# A three-helix minibinder against a DUF3299 domain protein

The surface this binder covers is a patch of strands and neighbouring loops, with a mix of aromatic, aliphatic and polar side chains. It belongs to a DUF3299 domain-containing protein from Bacteroidota. All structures and binding effects described here come from computation, not experiment.

Target sequence: MTLIGVLFTATAFSLFSPSKLTWRELATVSFTEFYDTQKGIWSLEAGYPEQIFALRGKEIFITGYVLPVDNKGEIYALSAYPFSSCFFCGGAGPETVMGLEFATPPGRLPTDAVKTYSGKLVLVQKPENGFYFTLINVRPYTP

Starting binder, 63 residues: SEDEREFQRMLARYKELRAEWRASGGDDAILDRLGDLFKRMLRHPAFKRRGIERQERARRRAA

The two are predicted to dock like this:
């Protein structure tokens, strides 16, 4: 009874525990130029290495700086760089930002809040919205 | 280039909106405009080129 109960609990916990994802791992994503014939512009297609691709659709957790952005759809972003350093001014690129779609609206967050979130990882090769990575059903997470 | 000049204008506007948002104590209407601009900048060719340049630099260091 006790041994079986412990095994079942451990198995269930492992199936629902999110995997840690780091910005260093996301930096392994490659980008290739392509010409988008419908829009008449050059753009980027992401190439996802196996270690990243294997995480698509899975629960992950990641730590970063919350960027206080919103559109009417309640979308926020998480970044490898602090918001106060002007995200667009320097070393940021597409691999250093992730879209966040919260399960429950988070309220106001302080500028440069460092937060850890869990959610389901979505990977897009040719995004319309500029986010190659997005977490959906995002919740605060304490590792 | 025209892309870079356009991006620099968007960047200047982004900085203005961010300052206005902070001064307002977090006004939601300003935040919406800031978010819309942020997403347009993410899609901009000048921003996308930064990713390619970063990867080229990383490749050169690994060689």
């Amino acid at each position: 009874m006790t041994l079986i109960g412990v095994l079942f609990t451990a198995t269930a916990f492992s199936l629902f525990s999110p995997s840690k994802l780091t910005w260093r791992e996301l930096a392994t994503v490659s980008f290739t130029e392509f010409y988008d014939t419908q829009k008449g512009i050059w753009s980027l297609e992401a190439g996802y290495p196996e270690q990243i691709f294997a995480l698509r659709g899975k629960e992950i957790f990641i730590t970063g700086y919350v960027l206080p952005v919103d559109n009417k759809g309640e979308i926020y972003a998480l970044s490898a760089y602090p918001f106060s350093s002007c995200f667009f001014c320097g070393g940021a690129g597409p691999e250093t930002v992730m879209g966040l779609e919260f399960a429950t609206p988070p309220g106001r967050l302080p500028t440069d809040a460092v937060k850890t979130y869990s959610g389901k990882l979505v990977l897009v090769q040719k995004p319309e919205n500029g986010f190659y990575f997005t977490l959906i059903n995002v919740r605060p997470y304490t590792p | 280039s025209e892309d870079e000049r356009e991006f620099q204008r968007m960047l200047a506007r982004y900085k203005e909106l961010r300052a206005e948002w902070r001064a307002s104590g977090g006004d939601d209407a300003i935040l919406d405009r800031l978010g819309d601009l942020f997403k347009r900048m993410l899609r901009h060719p000048a921003f996308k080129r930064r990713g390619i340049e970063r990867q080229e630099r990383a490749r050169r260091r690994a060689a």

The starting binder has no reliably predicted position on the target. Each variant is made from, and compared with, the parent sequence, meaning the best design so far.

## 1. I52→L

With I52→L in place, the binder's predicted hold on the target stays about the same. The mutation, in helix 3, keeps the side chain's size and hydrophobicity but moves its branch point away from the backbone. Neither version docks reliably, so there are no contacts to compare, and the parent stays.

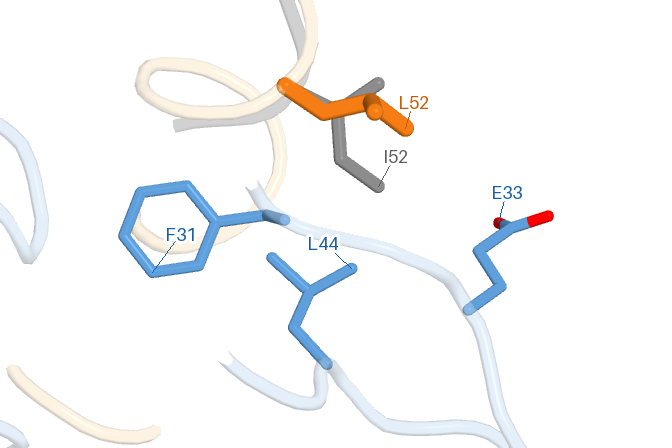
I52→L near target F31, E33 and L44, with the old side chain in gray, the new one in orange and target residues in blue. Throughout, dashed lines are the polar contacts of just the one model drawn; the text counts only contacts that most of the models share.

## 2. D32→E

The binder with D32→E is predicted to be comparable to the parent sequence. This helix 2 mutation keeps the negative charge and extends its reach by a methylene group. The binding position remains uncertain, and the variant is set aside.

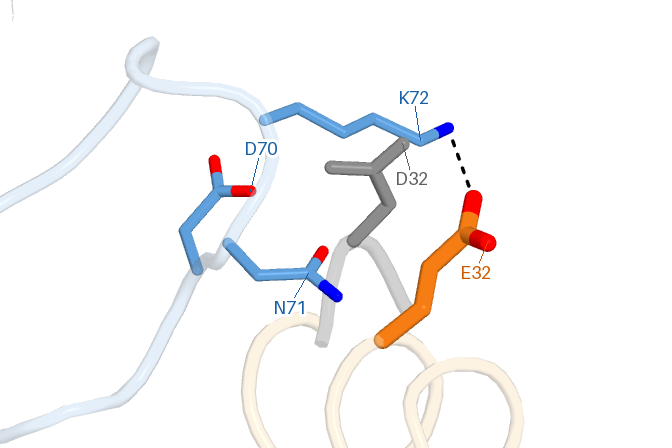
D32→E near target D70, N71 and K72.

## 3. Y14→R

Applied to the parent sequence, Y14→R is predicted to disfavor binding. An aromatic ring in helix 1 gives way to a flexible, positively charged chain. The ring may offer useful packing surface, but with neither design reliably placed, that is only an inference. Y14 stays.

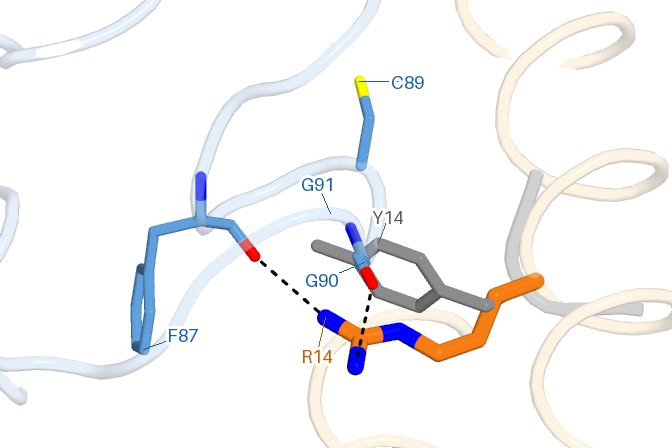
Y14→R near target F87, C89, G90 and G91, with the old binder superposed on the new pose.

## 4. L42→M + R43→I

For L42→M + R43→I, predicted binding moves neither up nor down. In helix 2, one hydrophobic residue becomes a more flexible one, and its charged neighbour becomes hydrophobic. There is still no dependable model of the complex, and the separate effects are unknown. Neither mutation is kept.

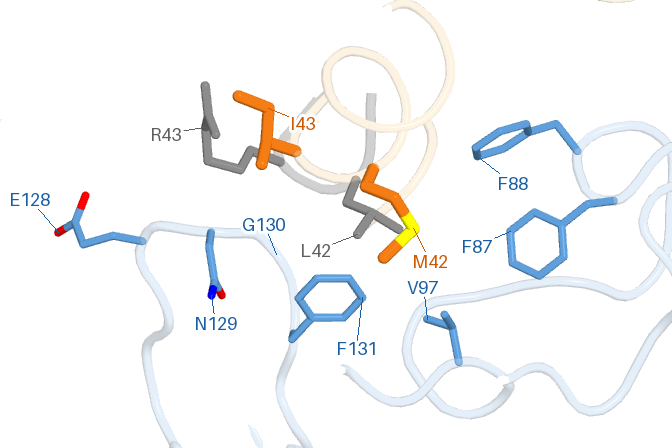
L42→M + R43→I near target F87, F88, V97 and E128 through F131.

## 5. F47→L

Once F47→L is present, the binder's hold is expected to loosen. This helix 3 position remains hydrophobic but loses its broad, flat ring, which suggests that size or shape matters here. Neither design docks well enough to show a lost contact. F47 is retained.

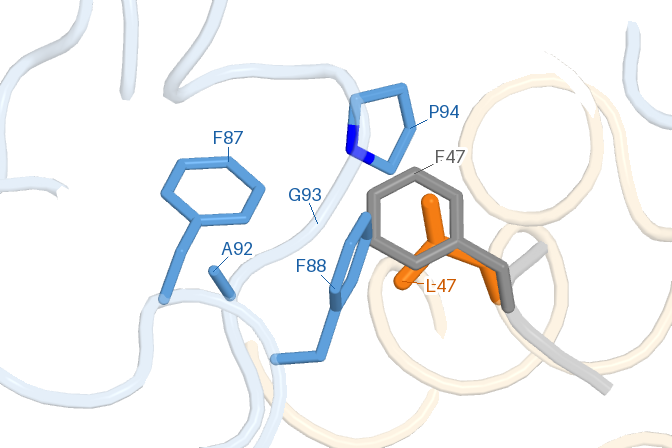
F47→L near target F87, F88, A92, G93 and P94.

## 6. F38→H

The F38→H variant is a weaker predicted binder than the parent sequence. Histidine keeps a ring at this helix 2 position, but a smaller, more polar one that is costlier to bury. A need for hydrophobic bulk would fit the result, although both placements are too uncertain to confirm it. F38 stays.

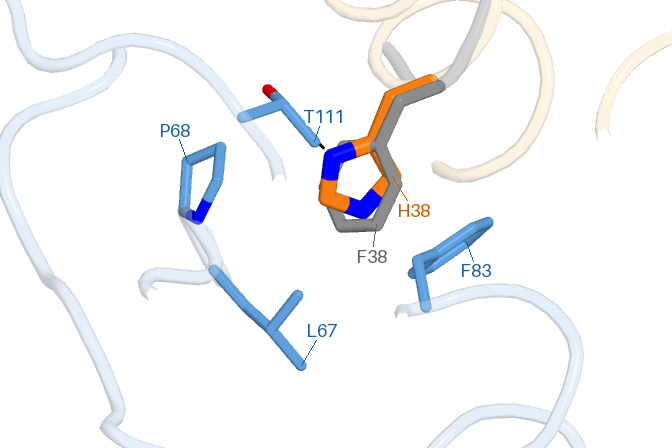
F38→H near target L67, P68, F83 and T111, with the old binder superposed on the new pose.

## 7. D28→E + R43→I

Applied together, D28→E + R43→I are predicted to be about neutral for binding. Unlike the parent, this variant has a definable interface, involving both mutated helix 2 residues. E28 lies against target R108 and forms a salt bridge with it, while I43 packs against target N129. These contacts bring no clear overall gain, and the starting design remains the parent.

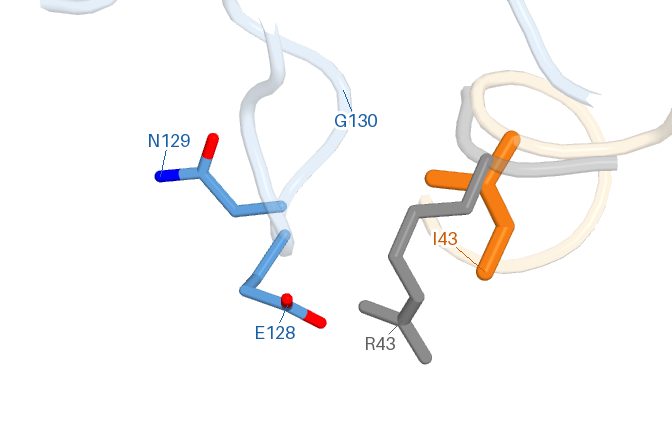
R43→I near target E128, N129 and G130.

## 8. L31→D

With L31→D, predicted binding goes up. Where the parent has no settled position, this variant docks with D31, in helix 2, resting against target N71 and hydrogen bonding to it, including to its backbone.

Leucine's side chain cannot make such bonds, so a small polar group probably suits this edge of the site better. The gain comes even though the new carboxylate sits near the like charge of target D70. L31→D is carried forward.

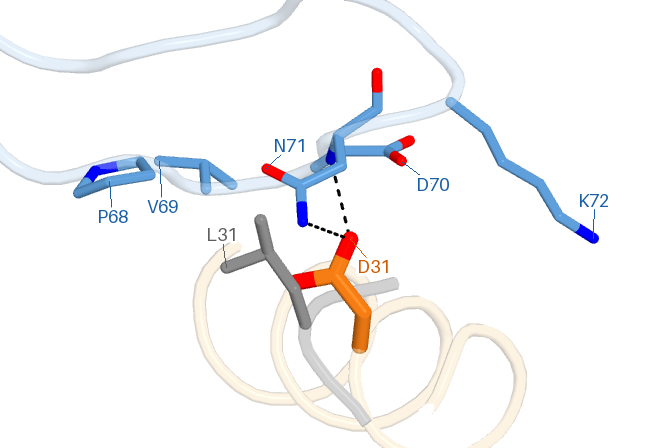
L31→D near target P68, V69, D70, N71 and K72.

## 9. F47→I + R54→D

With F47→I + R54→D, the predicted hold loosens sharply. In the parent, these helix 3 residues engage the same stretch of target loop. F47 packs against target F87, F88, A92, G93 and P94. R54 hydrogen bonds to the backbone of target G91 and lies along target E95, forming a salt bridge.

The variant no longer docks reliably. Isoleucine probably covers less of the loop, in keeping with F47→L, while aspartate would bring a negative charge toward target E95. The loss cannot be divided between the mutations, and both are dropped.

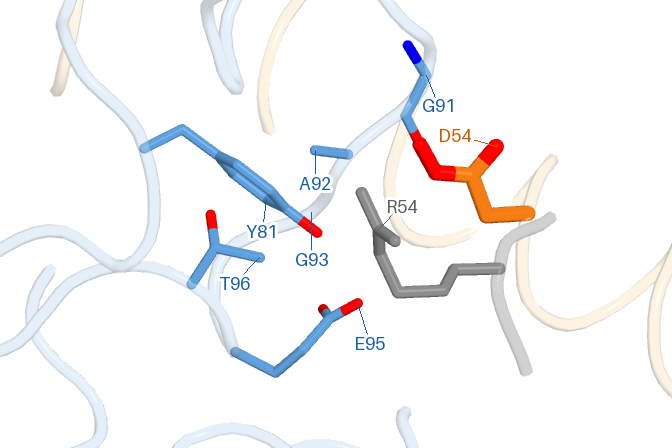
R54→D near target Y81, G91, A92, G93, E95 and T96.

## 10. K48→H

The binder carrying K48→H is comparable to the parent sequence in predicted strength. K48, in helix 3, hydrogen bonds to target S43 and packs against target L44. Histidine keeps the packing but not the bond, and elsewhere binder F38 loses contact with target F87. Those lost contacts seem to count for little here. The parent is unchanged.

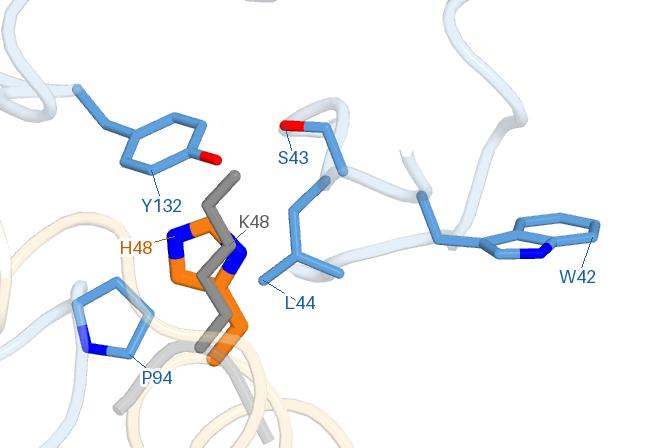
K48→H near target W42, S43, L44, P94 and Y132.

## 11. D28→F

Introduced into the parent sequence, D28→F disfavors binding in the prediction. D28 has no consistent target contact in this parent, yet the variant loses its defined position, so the contacts do not explain the result. The acid may help the start of helix 2 or the overall charge balance, which would also fit the earlier tolerance of glutamate in a double mutant. D28 stays.

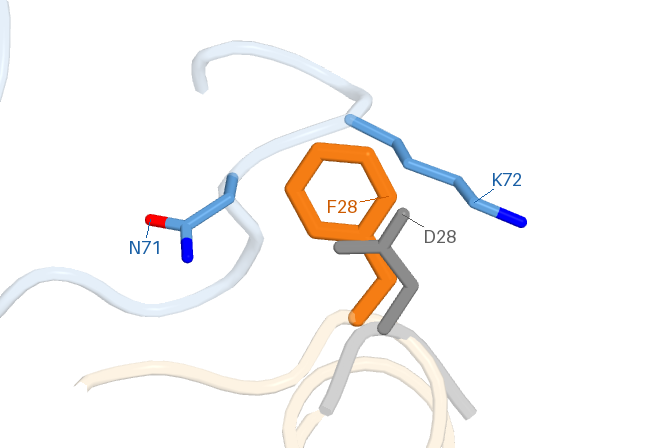
D28→F near target N71 and K72, with the variant superposed on the earlier design's pose.

## 12. I52→L

On the parent that now carries D31, I52→L moves predicted binding upward. I52 packs against target E33 and L44. Leucine keeps both contacts and also reaches target F31.

Its different branching may fit this strand surface better, and leucine generally favors a helix more than isoleucine does. The same mutation was neutral in the starting design, which suggests that such a fine adjustment pays only once the binder has a settled position. I52→L is carried forward.

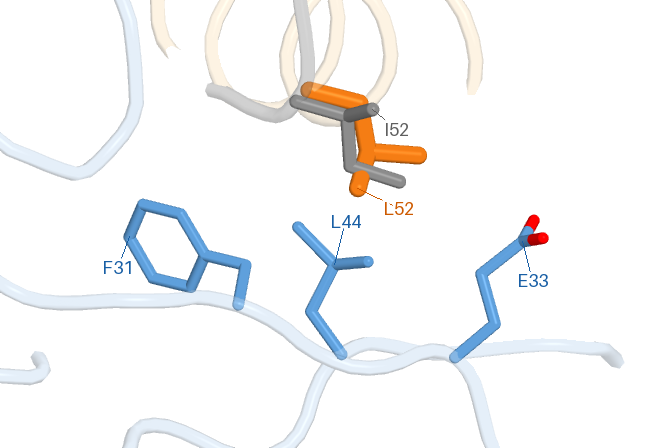
I52→L near target F31, E33 and L44.

## 13. F38→L + L42→A

With F38→L + L42→A present, the binder's hold is expected to loosen greatly. In the parent, F38 sits among target L67, V69, A77, F83, F87 and F131. L42, a turn further along helix 2, packs against target G130 and F131.

Both mutations remove hydrophobic volume, and the variant has no dependable placement. The likely cause is an underfilled hydrophobic patch, consistent with F38→H, though neither mutation is tested alone here. Both original residues stay.

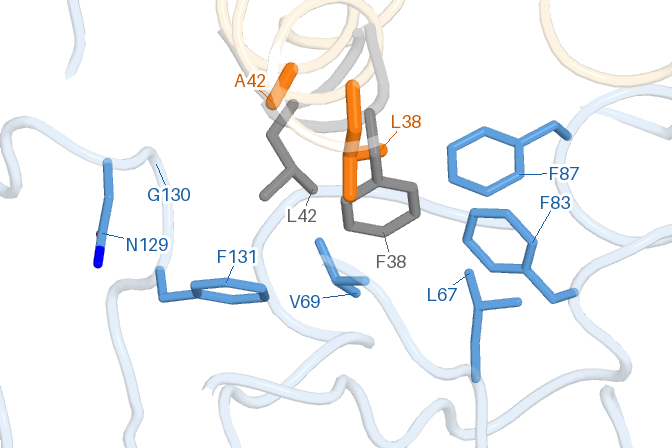
F38→L + L42→A near target L67, V69, F83, F87, N129, G130 and F131, with the variant superposed on the earlier design's pose.

## 14. R18→W + G51→T

The binder with R18→W + G51→T is predicted to be far stronger than the parent sequence. In helix 1, R18 offers a hydrogen bond to target T111. W18 instead packs against target L67, F83, S84 and T111 and hydrogen bonds to the backbone of target F83. An indole suits such a spot because it combines a broad nonpolar face with a hydrogen bond donor.

In helix 3, G51 only grazes target F31, G93, P94 and E95. T51 has a side chain to fill that space, and packs against target F31, L44 and P94.

Other contacts shift too. Binder Y14 gains a hydrogen bond to the backbone of target F83, and both Y14 and K15 now pack against target C86. Binder D31 loses its contacts with target N71, while binder D32 is no longer close to the like charge of target D70. The gain plausibly reflects fuller packing at both ends of the interface, but neither mutation can be credited alone. Both are carried forward.

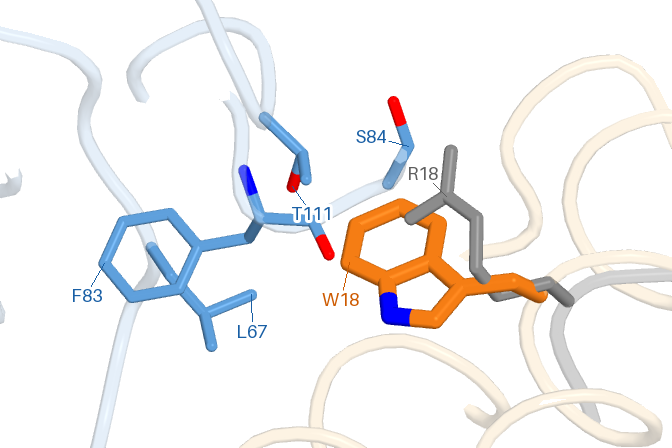
R18→W near target L67, F83, S84 and T111, with the old binder superposed on the new pose.

## 15. R54→Y

Applied to the parent sequence, R54→Y strongly disfavors predicted binding. R54 now packs against target G91, hydrogen bonds to the backbone of target A92 and keeps its salt bridge with target E95. With tyrosine, the binder cannot be placed reliably.

This variant isolates position 54, and suggests that the loop needs arginine's reach, positive charge and hydrogen bond donors. Neither tyrosine nor the earlier aspartate offers that combination. R54 stays.

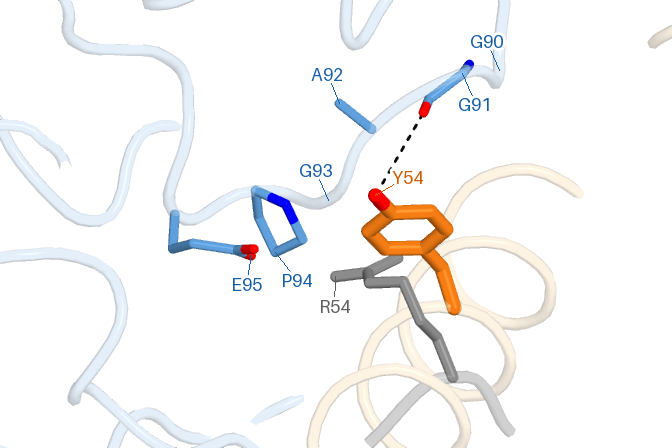
R54→Y near the target loop from G90 through E95.

## 16. R22→E + A58→G

For R22→E + A58→G, the computed effect on binding has no clear direction. R22, in helix 1, only brushes target S84, and E22 makes no consistent contact. Position 58, in helix 3, has no stable target contact as either alanine or glycine. Both appear to lie outside the working interface, which would explain why a charge reversal and a lost methyl group are tolerated together. Neither is kept.

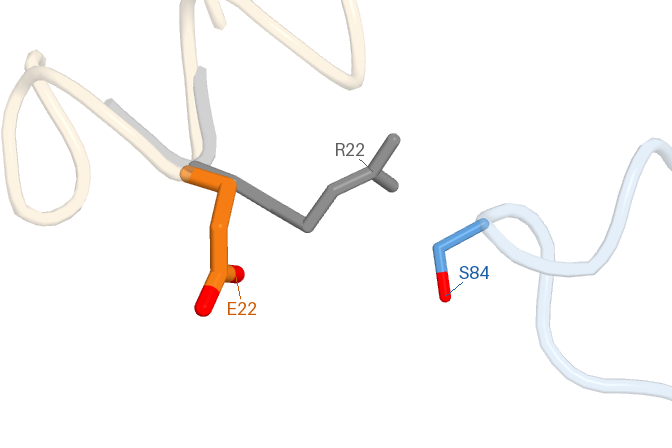
R22→E near target S84.

## 17. K48→H

With K48→H on the current parent, the predicted hold is again about unchanged. K48 hydrogen bonds to target S43 and packs against target L44, whereas H48 packs against both without the bond. Binder P45 also gains contact with target I41, and binder L52 with target F31, a contact absent from this parent. The extra packing may offset the lost bond, or the bond may simply matter little. K48 is retained.

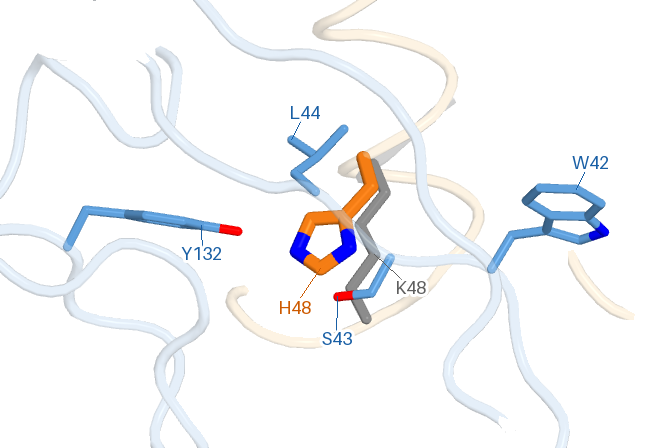
K48→H near target W42, S43, L44 and Y132.

## The resulting design

The best design overall is the variant from trial 14, carrying R18→W + L31→D + G51→T + I52→L. It is predicted to bind far better than the start, with a confidently modelled interface.

Final binder: SEDEREFQRMLARYKELWAEWRASGGDDAIDDRLGDLFKRMLRHPAFKRRTLERQERARRRAA

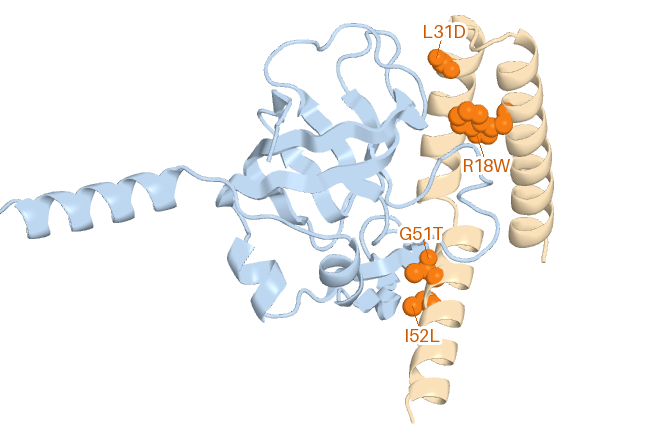
The whole final complex, with the target in pale blue, the binder in pale orange and the side chains that differ from the start as orange spheres.

## What this target wants from a binder

The predictions favor large hydrophobic side chains over the target's aromatic loops. Binder F38 sits among target L67, F83, F87, F88, V97 and F131, and binder F47 covers target F88, G93 and P94. Binder L42 extends the patch to target G130 and F131. Binder F7, L11 and M41 also meet target F88, though they are untested.

Along helix 1, the models favor aromatics that can also donate a hydrogen bond: Y14 and W18 both bond to the backbone of target F83. Along helix 3, they favor T51 and L52 against the strand surface around target F31 and L44. The evidence for W18 and T51 comes only from the pair.

At the edges, the predictions favor complementary charge. Binder R54 pairs with target E95. Binder D28 and D31 end up paired with target R108, and D31 also hydrogen bonds to target T111, so its partners have changed since it was introduced. Position 48 accepts lysine or histidine, and positions 22, 43 and 58 appear tolerant in the combinations tried.

The predictions argue against smaller or more polar residues at 38, smaller aliphatic ones at 47, arginine at 14, phenylalanine at 28, and giving up the arginine at 54.